A nanobody against a bacterial 8-oxo-dGTP diphosphatase

A phenylalanine stood out on one strand of the target, a bacterial 8-oxo-dGTP diphosphatase. Isoleucines and a valine lay nearby, forming a greasy patch bordered by helices and charged side chains. A script tried replacements in a nanobody facing this site, making each candidate from the best binder so far, called the working design. None of these binders was made or tested, so every structure and outcome here is a prediction.

Target: MIDVAAGVIIHNGKILIARRKVPGFSDEMWEFPGGKIRTGETPEQCLVREIREELDMEVEVIGFIGESIYKYPNRTIRLLAYVVRWLDGEPRLKDHSAVSWVSPDALDKYEFAPADVPIVRLIVESTNILSPKKANN

Starting nanobody: QVQLVESGGGLVRTGGSLRLSCAASGSNFNLVLVKWYRQAPGLQREWIATILFEGLEKYASSVEGRFTGSRENEETVYLYLNNLEPEDTAVYYCEVPAPPSRGSYWGQGTQVTVSS

The predicted pose of the binder on its target:
């Protein structure tokens, strides 16, 4: 199982999402920025490092909000999601084909990578059986 | 171990207001994502609100427009209950994510009673 940190970057009531620049995969799948946690690195340190490397953004990790476990054919990923505040820098497209600032209630309109989907649901409240307002659709 | 404490429940007349709070005991635990639930006698617990850091909020349709979340700081989250109706009578709970692989923390609840 590989531990990956993902950042839910919040600014002015919107969340930053990014689309991977990967030929051969779905060109339209979105993700929360982040990456593999290195040996001896905390998830928070990983996020600061990865977001700086991928997006040229300086951030502050605020706290953990959830996890997702997904089995790919060759490995299992545990995605650890954190709320992150944007401090400085301007987003740049290095490893991503696009970035977008999206309101929480619009997140479910985007197609996300499978490991990120449970975090999207956590934010938009799409799956809680305890909610009496969920439709039987 | 972190314990959540809900407070601010009480008895109020129809049309009244209350402010509930959710706070972590033991300090140094940030309430980044707080979910509010309520359970009326004889009914299943229902989700009513999610308060995410920096004012991102989502509400169940039954309370939208009447209930409003806010936070004082990273350790205390409020839920304002306005224009209360007898149907809002319930025990109100908050839930927050625990550290990775530890599930969630829940409070013991605070009673809200709305009289006609």
């Amino acid at each position: 199982m590989i531990d990956v940190a993902a950042g839910v970057i919040i600014h002015n009531g919107k969340i930053l999402i990014a689309r991977r620049k990967v030929p051969g995969f779905s060109d339209e799948m979105w993700e929360f920025p982040g990456g593999k946690i290195r040996t001896g690195e905390t998830p928070e340190q990983c996020l600061v490092r990865e977001i700086r490397e991928e997006l040229d953004m300086e951030v502050e990790v605020i706290g953990f909000i959830g996890e997702s476990i997904y089995k790919y054919p060759n490995r299992t990923i545990r995605l650890l999601a954190y709320v992150v505040r944007w401090l400085d820098g301007e987003p740049r497209l290095k490893d991503h084909s696009a970035v977008s600032w999206v309101s929480p209630d619009a997140l479910d309109k985007y197609e996300f990578a499978p490991a990120d989907v449970p975090i999207v649901r956590l934010i938009v409240e799409s799956t809680n059986i305890l909610s009496p307002k969920k439709a039987n659709n | 171990q972190v314990q959540l404490v809900e407070s601010g429940g009480g008895l109020v007349r129809t049309g009244g207001s209350l402010r509930l709070s959710c706070a972590a005991s033991g300090s140094n635990f940030n309430l980044v994502l707080v979910k509010w639930y309520r359970q009326a006698p004889g009914l299943q617990r229902e989700w009513i609100a999610t308060i995410l850091f920096e004012g991102l909020e989502k509400y169940a349709s039954s309370v939208e427009g009447r209930f409003t979340g806010s936070r004082e700081n990273e350790e205390t989250v409020y839920l304002y209950l306005n224009n209360l109706e007898p149907e809002d009578t319930a025990v109100y709970y908050c839930e927050v994510p625990a550290p990775p692989s530890r599930g969630s923390y829940w409070g013991q609840g605070t009673q809200v009673t709305v009289s006609s």

Numbering runs sequentially along each chain, without an antibody scheme. At the start, the binder's CDR1 loop covered target Ile62 and Ile65, CDR2 reached target Ile10, Val83 and Pro104, and CDR3 lay beside target Phe64.

Candidate 1. Thr50Val changed a CDR2 residue with no steady target contact, and Pro100Lys a CDR3 proline resting on target Phe64 and Leu80. The binder bearing both was predicted to perform about like the working design, which was kept. In a shifted pose, Val50 met target Ser126 and the Lys100 backbone hydrogen-bonded to target Glu67, while binder Ser101 lost its bond to target Arg78. Gains and losses may have cancelled.

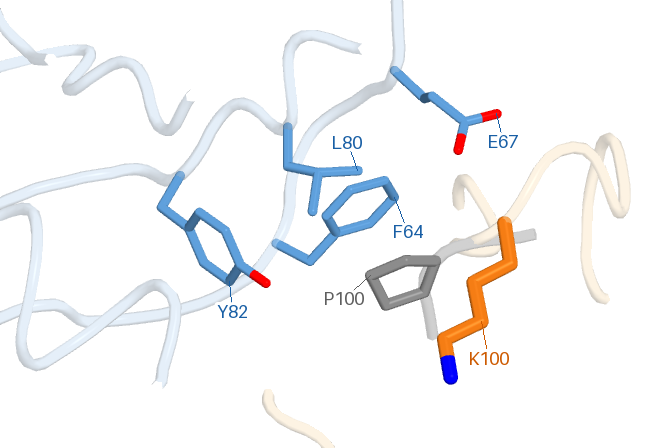
Pro100Lys near target Phe64, Glu67 and Leu80, with the old side chain gray, the new one orange and target residues blue. Dashes in these pictures mark polar contacts in a single prediction; only those that persist from model to model count as bonds in the text.

Candidate 2. Thr50Val returned alongside Pro97Phe, which replaced a CDR3 proline lying against target Ile65. The variant's predicted affinity came out behind the working design's, and no reliable pose emerged. Since Val50 had been tolerated in candidate 1, suspicion fell on the bulky phenylalanine, though it was not tried alone.

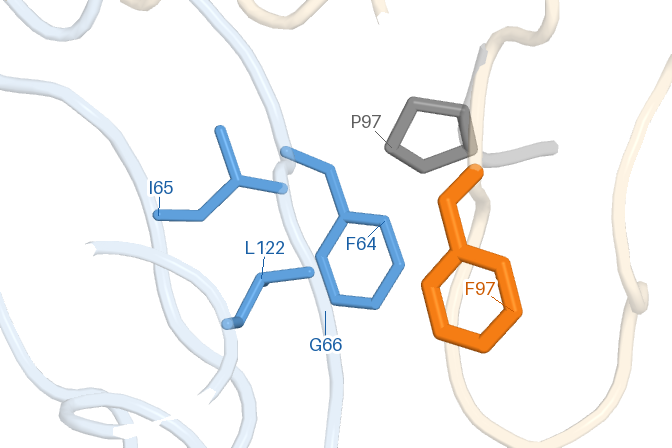
Pro97Phe laid onto the earlier design's pose, near target Phe64, Ile65 and Leu122.

Candidate 3. Leu33Val shortened a CDR1 side chain that touched both Ile65 on a target strand and Leu122 on a target helix. The predicted call was weaker binding. The model could not place the binder with confidence. Valine is also hydrophobic, but it branches closer to the backbone and may have lacked leucine's reach.

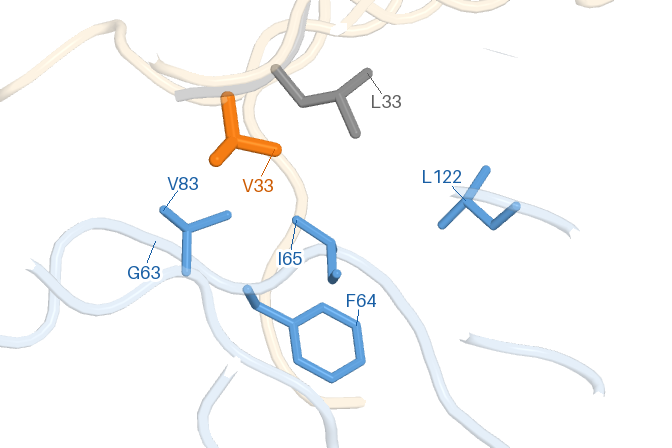
Leu33Val near target Ile65, Val83 and Leu122.

Candidate 4. Leu52Pro altered a CDR2 residue that only grazed target Ile65, Val83 and Ile123. As for this replacement, the binder ended up with poorer predicted binding and an uncertain pose. So light a contact explained little, but proline restricts the backbone and may have distorted the loop.

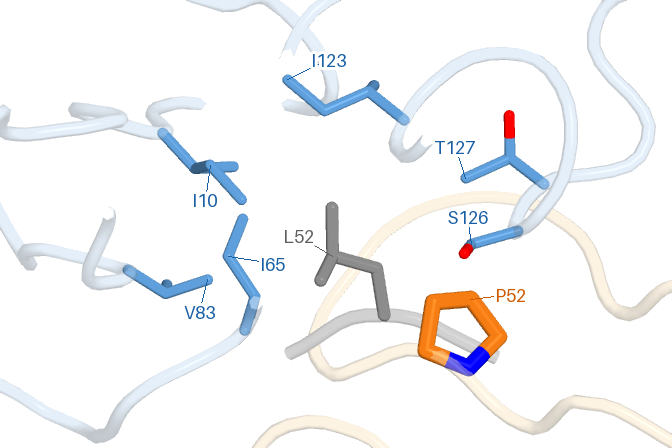
Leu52Pro near target Ile10, Ile65, Val83 and Ile123.

Candidate 5. Ala98Gly and Arg102Ser both fell in CDR3, where the alanine brushed target Phe64 and the arginine had no lasting partner. The binder bearing them underperformed the working design in the prediction and found no convincing pose. The old contacts did not explain the loss.

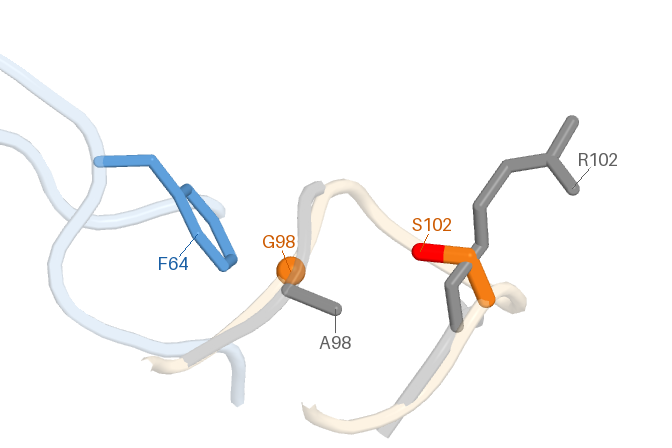
Ala98Gly and Arg102Ser with target Phe64.

Candidate 6. Leu33Gly removed the side chain touching target Ile65 and Leu122, while Leu56Phe put a ring in CDR2 where leucine had met target Pro104. The pair's computed affinity fell behind, with no dependable pose. Stripping position 33 could have been enough, given the valine result, so this said little about Phe56.

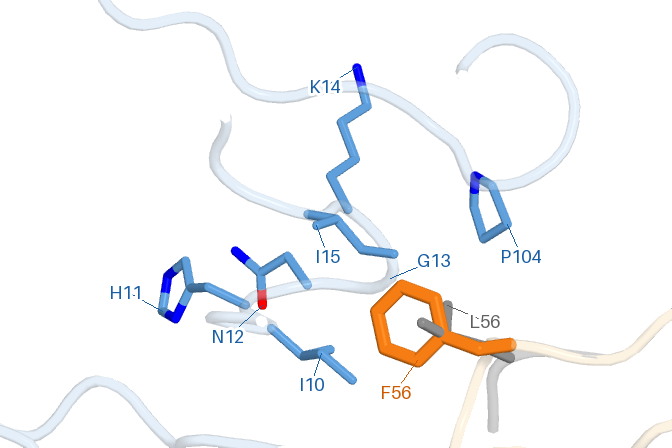
Leu56Phe laid onto the earlier design's pose, near target Ile10, Ile15 and Pro104.

Candidate 7. Pro97Leu and Pro99Leu exchanged two CDR3 prolines, the first against target Ile65 and the second just reaching target Phe64. The predicted call was worse binding, and the binder's placement was unresolved. Larger side chains may have crowded the strand or reshaped the loop, but their effects could not be separated.

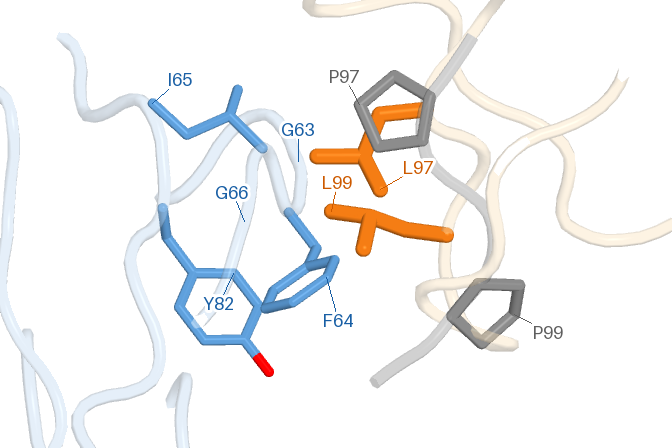
Pro97Leu and Pro99Leu laid onto the earlier design's pose, near target Phe64, Ile65 and Tyr82.

Candidate 8. Leu56Tyr replaced the CDR2 leucine on target Pro104. With it, the binder was predicted to bind far better, and it became the working design. Tyr56 lay against target Pro104 and Asp105 and hydrogen-bonded to the aspartate. The pose shifted, letting binder Lys35 bond to the backbone of target Leu122 and Glu125, while CDR3 let go of target Leu80 and Arg78. Tyrosine probably suited this spot because it offers a ring for the proline and a hydroxyl for the neighboring acid.

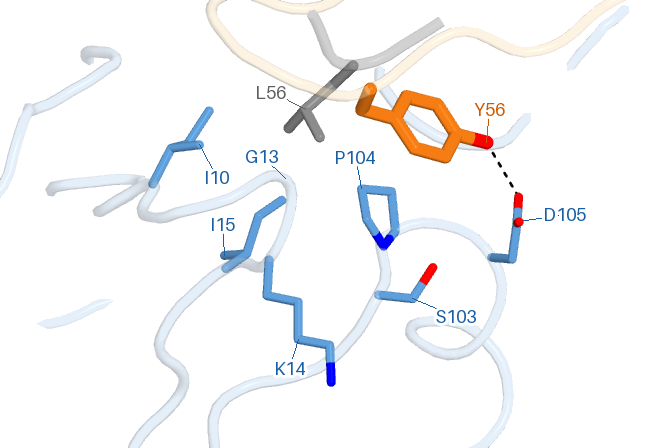
Leu56Tyr near target Ile15, Pro104 and Asp105.

Candidate 9. Leu33Trp and Lys35Tyr put aromatics in CDR1, replacing the leucine on target Ile65 and Leu122 and the lysine bonded to the backbone of target Leu122 and Glu125. The binder bearing them was predicted to underperform the working design. In a different pose, Trp33 kept the leucine's partners and added target Ile123 and Ser126, while Tyr35 hydrogen-bonded to Ser126. The rings may have made these contacts only by pushing the binder out of a better fit.

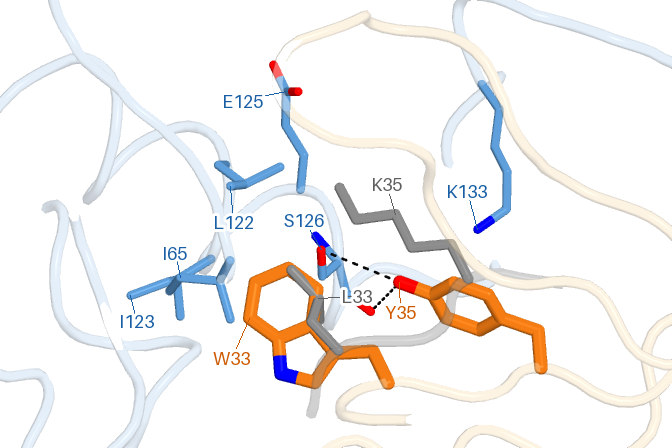
Leu33Trp and Lys35Tyr near target Ile65, Leu122, Ile123 and Ser126.

Candidate 10. Leu33Asp put an acid in place of the leucine between target Ile65 and Leu122. Its predicted affinity came out far behind the working design's, and no pose could be trusted. Burying a charge among hydrocarbon side chains means shedding water with little in return, a likely reason for the large drop.

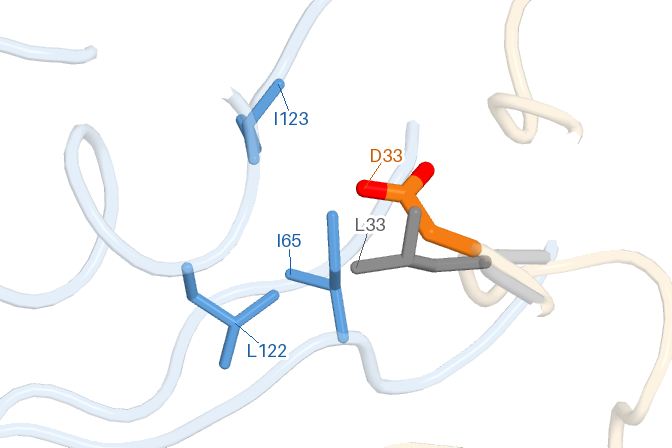
Leu33Asp laid onto the earlier design's pose, near target Ile65, Leu122 and Ile123.

Candidate 11. Asn30Gln lengthened a CDR1 residue hydrogen-bonded to the backbone of target Ile62, and Leu33Pro replaced the leucine on target Ile65 and Leu122. The predicted call was much weaker binding, without a settled pose. Glutamine may have overshot the bond, or proline may have bent the loop and left the greasy patch uncovered.

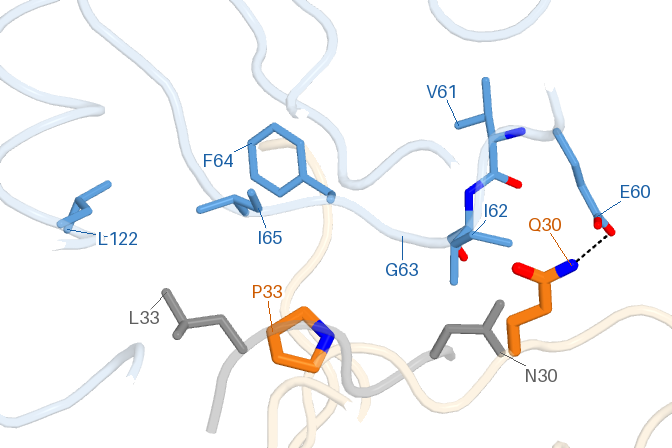
Asn30Gln and Leu33Pro near target Ile62, Ile65 and Leu122.

Candidate 12. Gly55Tyr and Lys58Arg changed CDR2 residues that lightly touched target Gly13 and Asp105, respectively. As for this pair, the binder ended up binding far worse in the model, its position uncertain. Such faint contacts did not account for that, though the turn may have needed glycine's small size or backbone freedom.

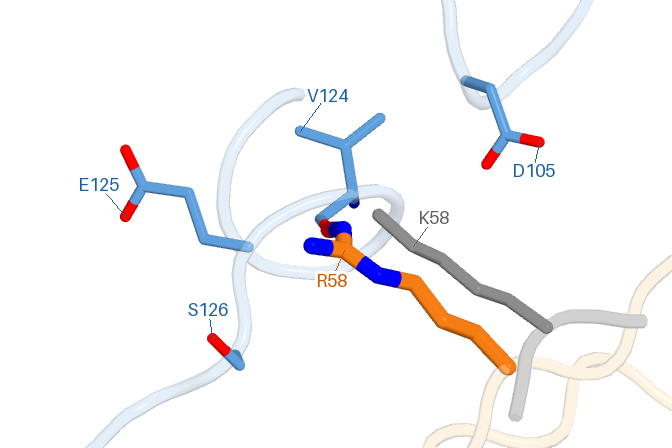
Lys58Arg near target Asp105, Val124 and Glu125.

Candidate 13. Leu52Arg replaced a CDR2 leucine that by now rested on target Ile10. The binder bearing it was predicted to perform far below the working design and had no credible pose. A long, charged side chain probably fitted badly in these hydrophobic surroundings. Together with the proline result, this suggested that leucine provided both suitable packing and a suitable loop shape.

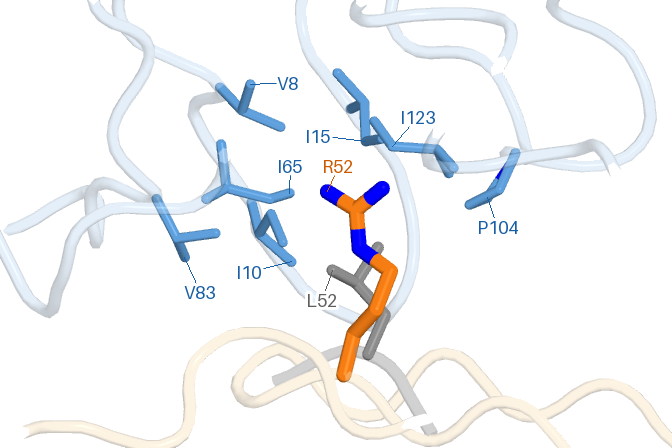
Leu52Arg laid onto the earlier design's pose, near target Ile10, Ile65, Val83 and Ile123.

Candidate 14. Pro99Gly changed a CDR3 proline that now pressed against target Phe64. The variant's predicted affinity came out ahead, and it became the working design. Gly99 hardly reached Phe64, but the pose shifted and binder Pro97 and Pro100 settled onto that ring. Binder Asn30 also packed against target Ile62, while binder Leu33 lost target Leu122. A smaller, more flexible residue apparently let its neighbors fit better, which the leucine in candidate 7 may not have allowed.

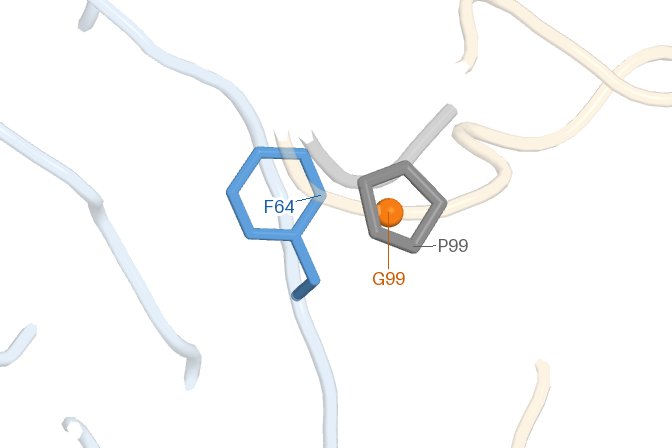
Pro99Gly beside target Phe64.

Candidate 15. Leu33Met replaced the leucine on target Ile65, and Glu54Leu removed a CDR2 acid that now formed a salt bridge with target Arg85 and a backbone hydrogen bond with target Gly13. The predicted call was worse binding. Met33 still touched Ile65, and Leu54 lay against target Ile10 and Arg85 without either polar link. Binder Tyr56 and Lys58 gained packing on target Ile123 and Val124, but binder Asn30 and Phe53 lost theirs on target Ile62 and Val83. The missing polar links were a plausible cost, though methionine could have shared the blame.

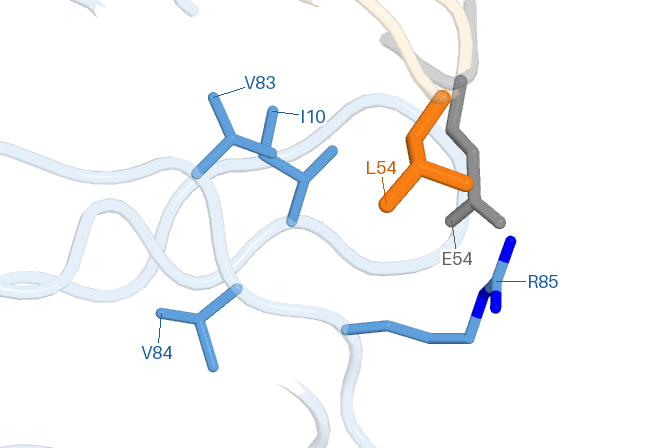
Glu54Leu near target Ile10, Val83 and Arg85.

Candidate 16. Pro97Ile replaced the CDR3 proline on target Phe64 and Ile65. With isoleucine there, the binder ended up with far weaker predicted binding. Ile97 left both partners for target Leu122, and binder Ser101 lost a bond to target Arg78 that the working design had regained. The branched side chain was probably too bulky, in keeping with the earlier phenylalanine and leucine candidates.

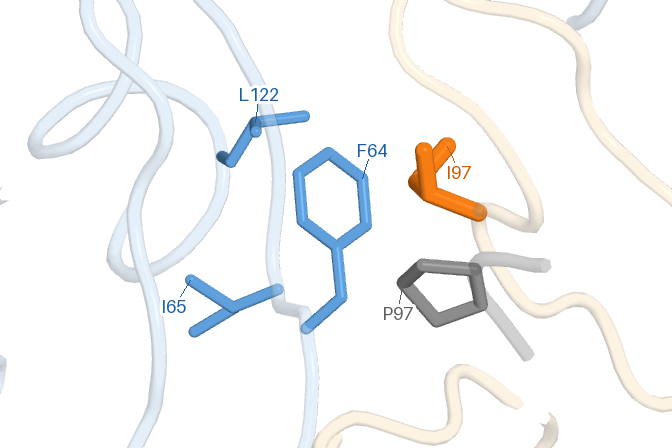
Pro97Ile near target Phe64, Ile65 and Leu122.

Candidate 17. Phe53Tyr added a hydroxyl to the CDR2 ring lying on target Ile62, Val83 and Arg85, and Pro97Ala trimmed the proline on target Phe64 and Ile65. The binder bearing both was predicted to outperform the working design and took its place. Tyr53 stayed on Ile62 and Val83 and hydrogen-bonded to Arg85, which lost its salt bridge with binder Glu54. Ala97 kept both of the proline's partners, and binder Leu33 regained target Leu122. The new hydrogen bond, the compact alanine or both may have helped.

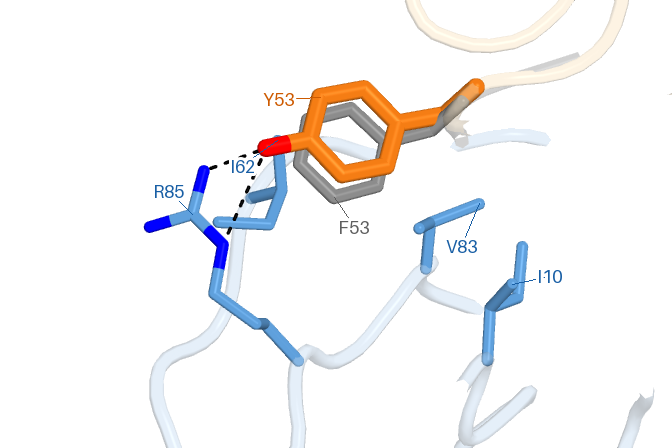
Phe53Tyr near target Ile62, Val83 and Arg85.

That last working design was the best overall, carrying Phe53Tyr, Leu56Tyr, Pro97Ala and Pro99Gly. It was predicted to bind far better than the starting nanobody, with a confidently modelled interface.

Final nanobody: QVQLVESGGGLVRTGGSLRLSCAASGSNFNLVLVKWYRQAPGLQREWIATILYEGYEKYASSVEGRFTGSRENEETVYLYLNNLEPEDTAVYYCEVAAGPSRGSYWGQGTQVTVSS

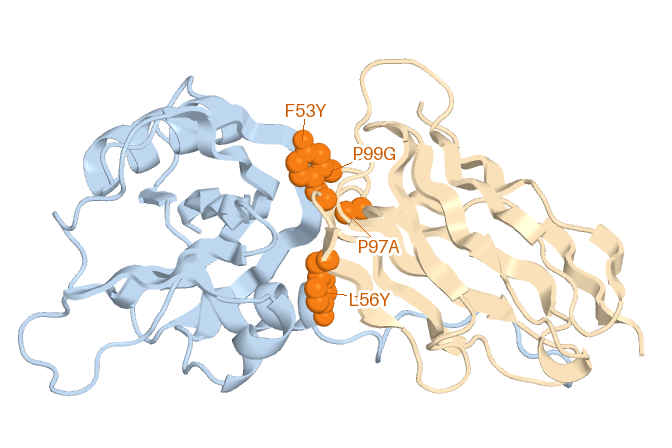
The final complex, with the target pale blue, the binder pale orange and side chains that differ from the start as orange spheres.

For this target, the predictions favored a closely fitted hydrophobic center. Binder Val32 and Leu33 covered target Ile65, and binder Leu52 met target Ile10. Every candidate that changed either leucine fared worse, and charges there were especially costly. Beside target Phe64, the predictions favored small CDR3 residues, with alanine or proline at binder position 97 and glycine at 99, while Pro100 rested on the ring.

Around that center, they favored side chains that could both pack and hydrogen-bond. The clearest was binder Tyr56 at target Pro104 and Asp105, and Tyr53 played a similar part at target Val83 and Arg85, although it was never tried alone. Binder Asn30, Lys35 and Lys58 bonded to the target's backbone, while binder Ser101 and framework Glu74 paired with target Arg78 and Arg85. The changes to avoid, by these predictions, were bulk at binder position 97 and proline or charge at 33 and 52.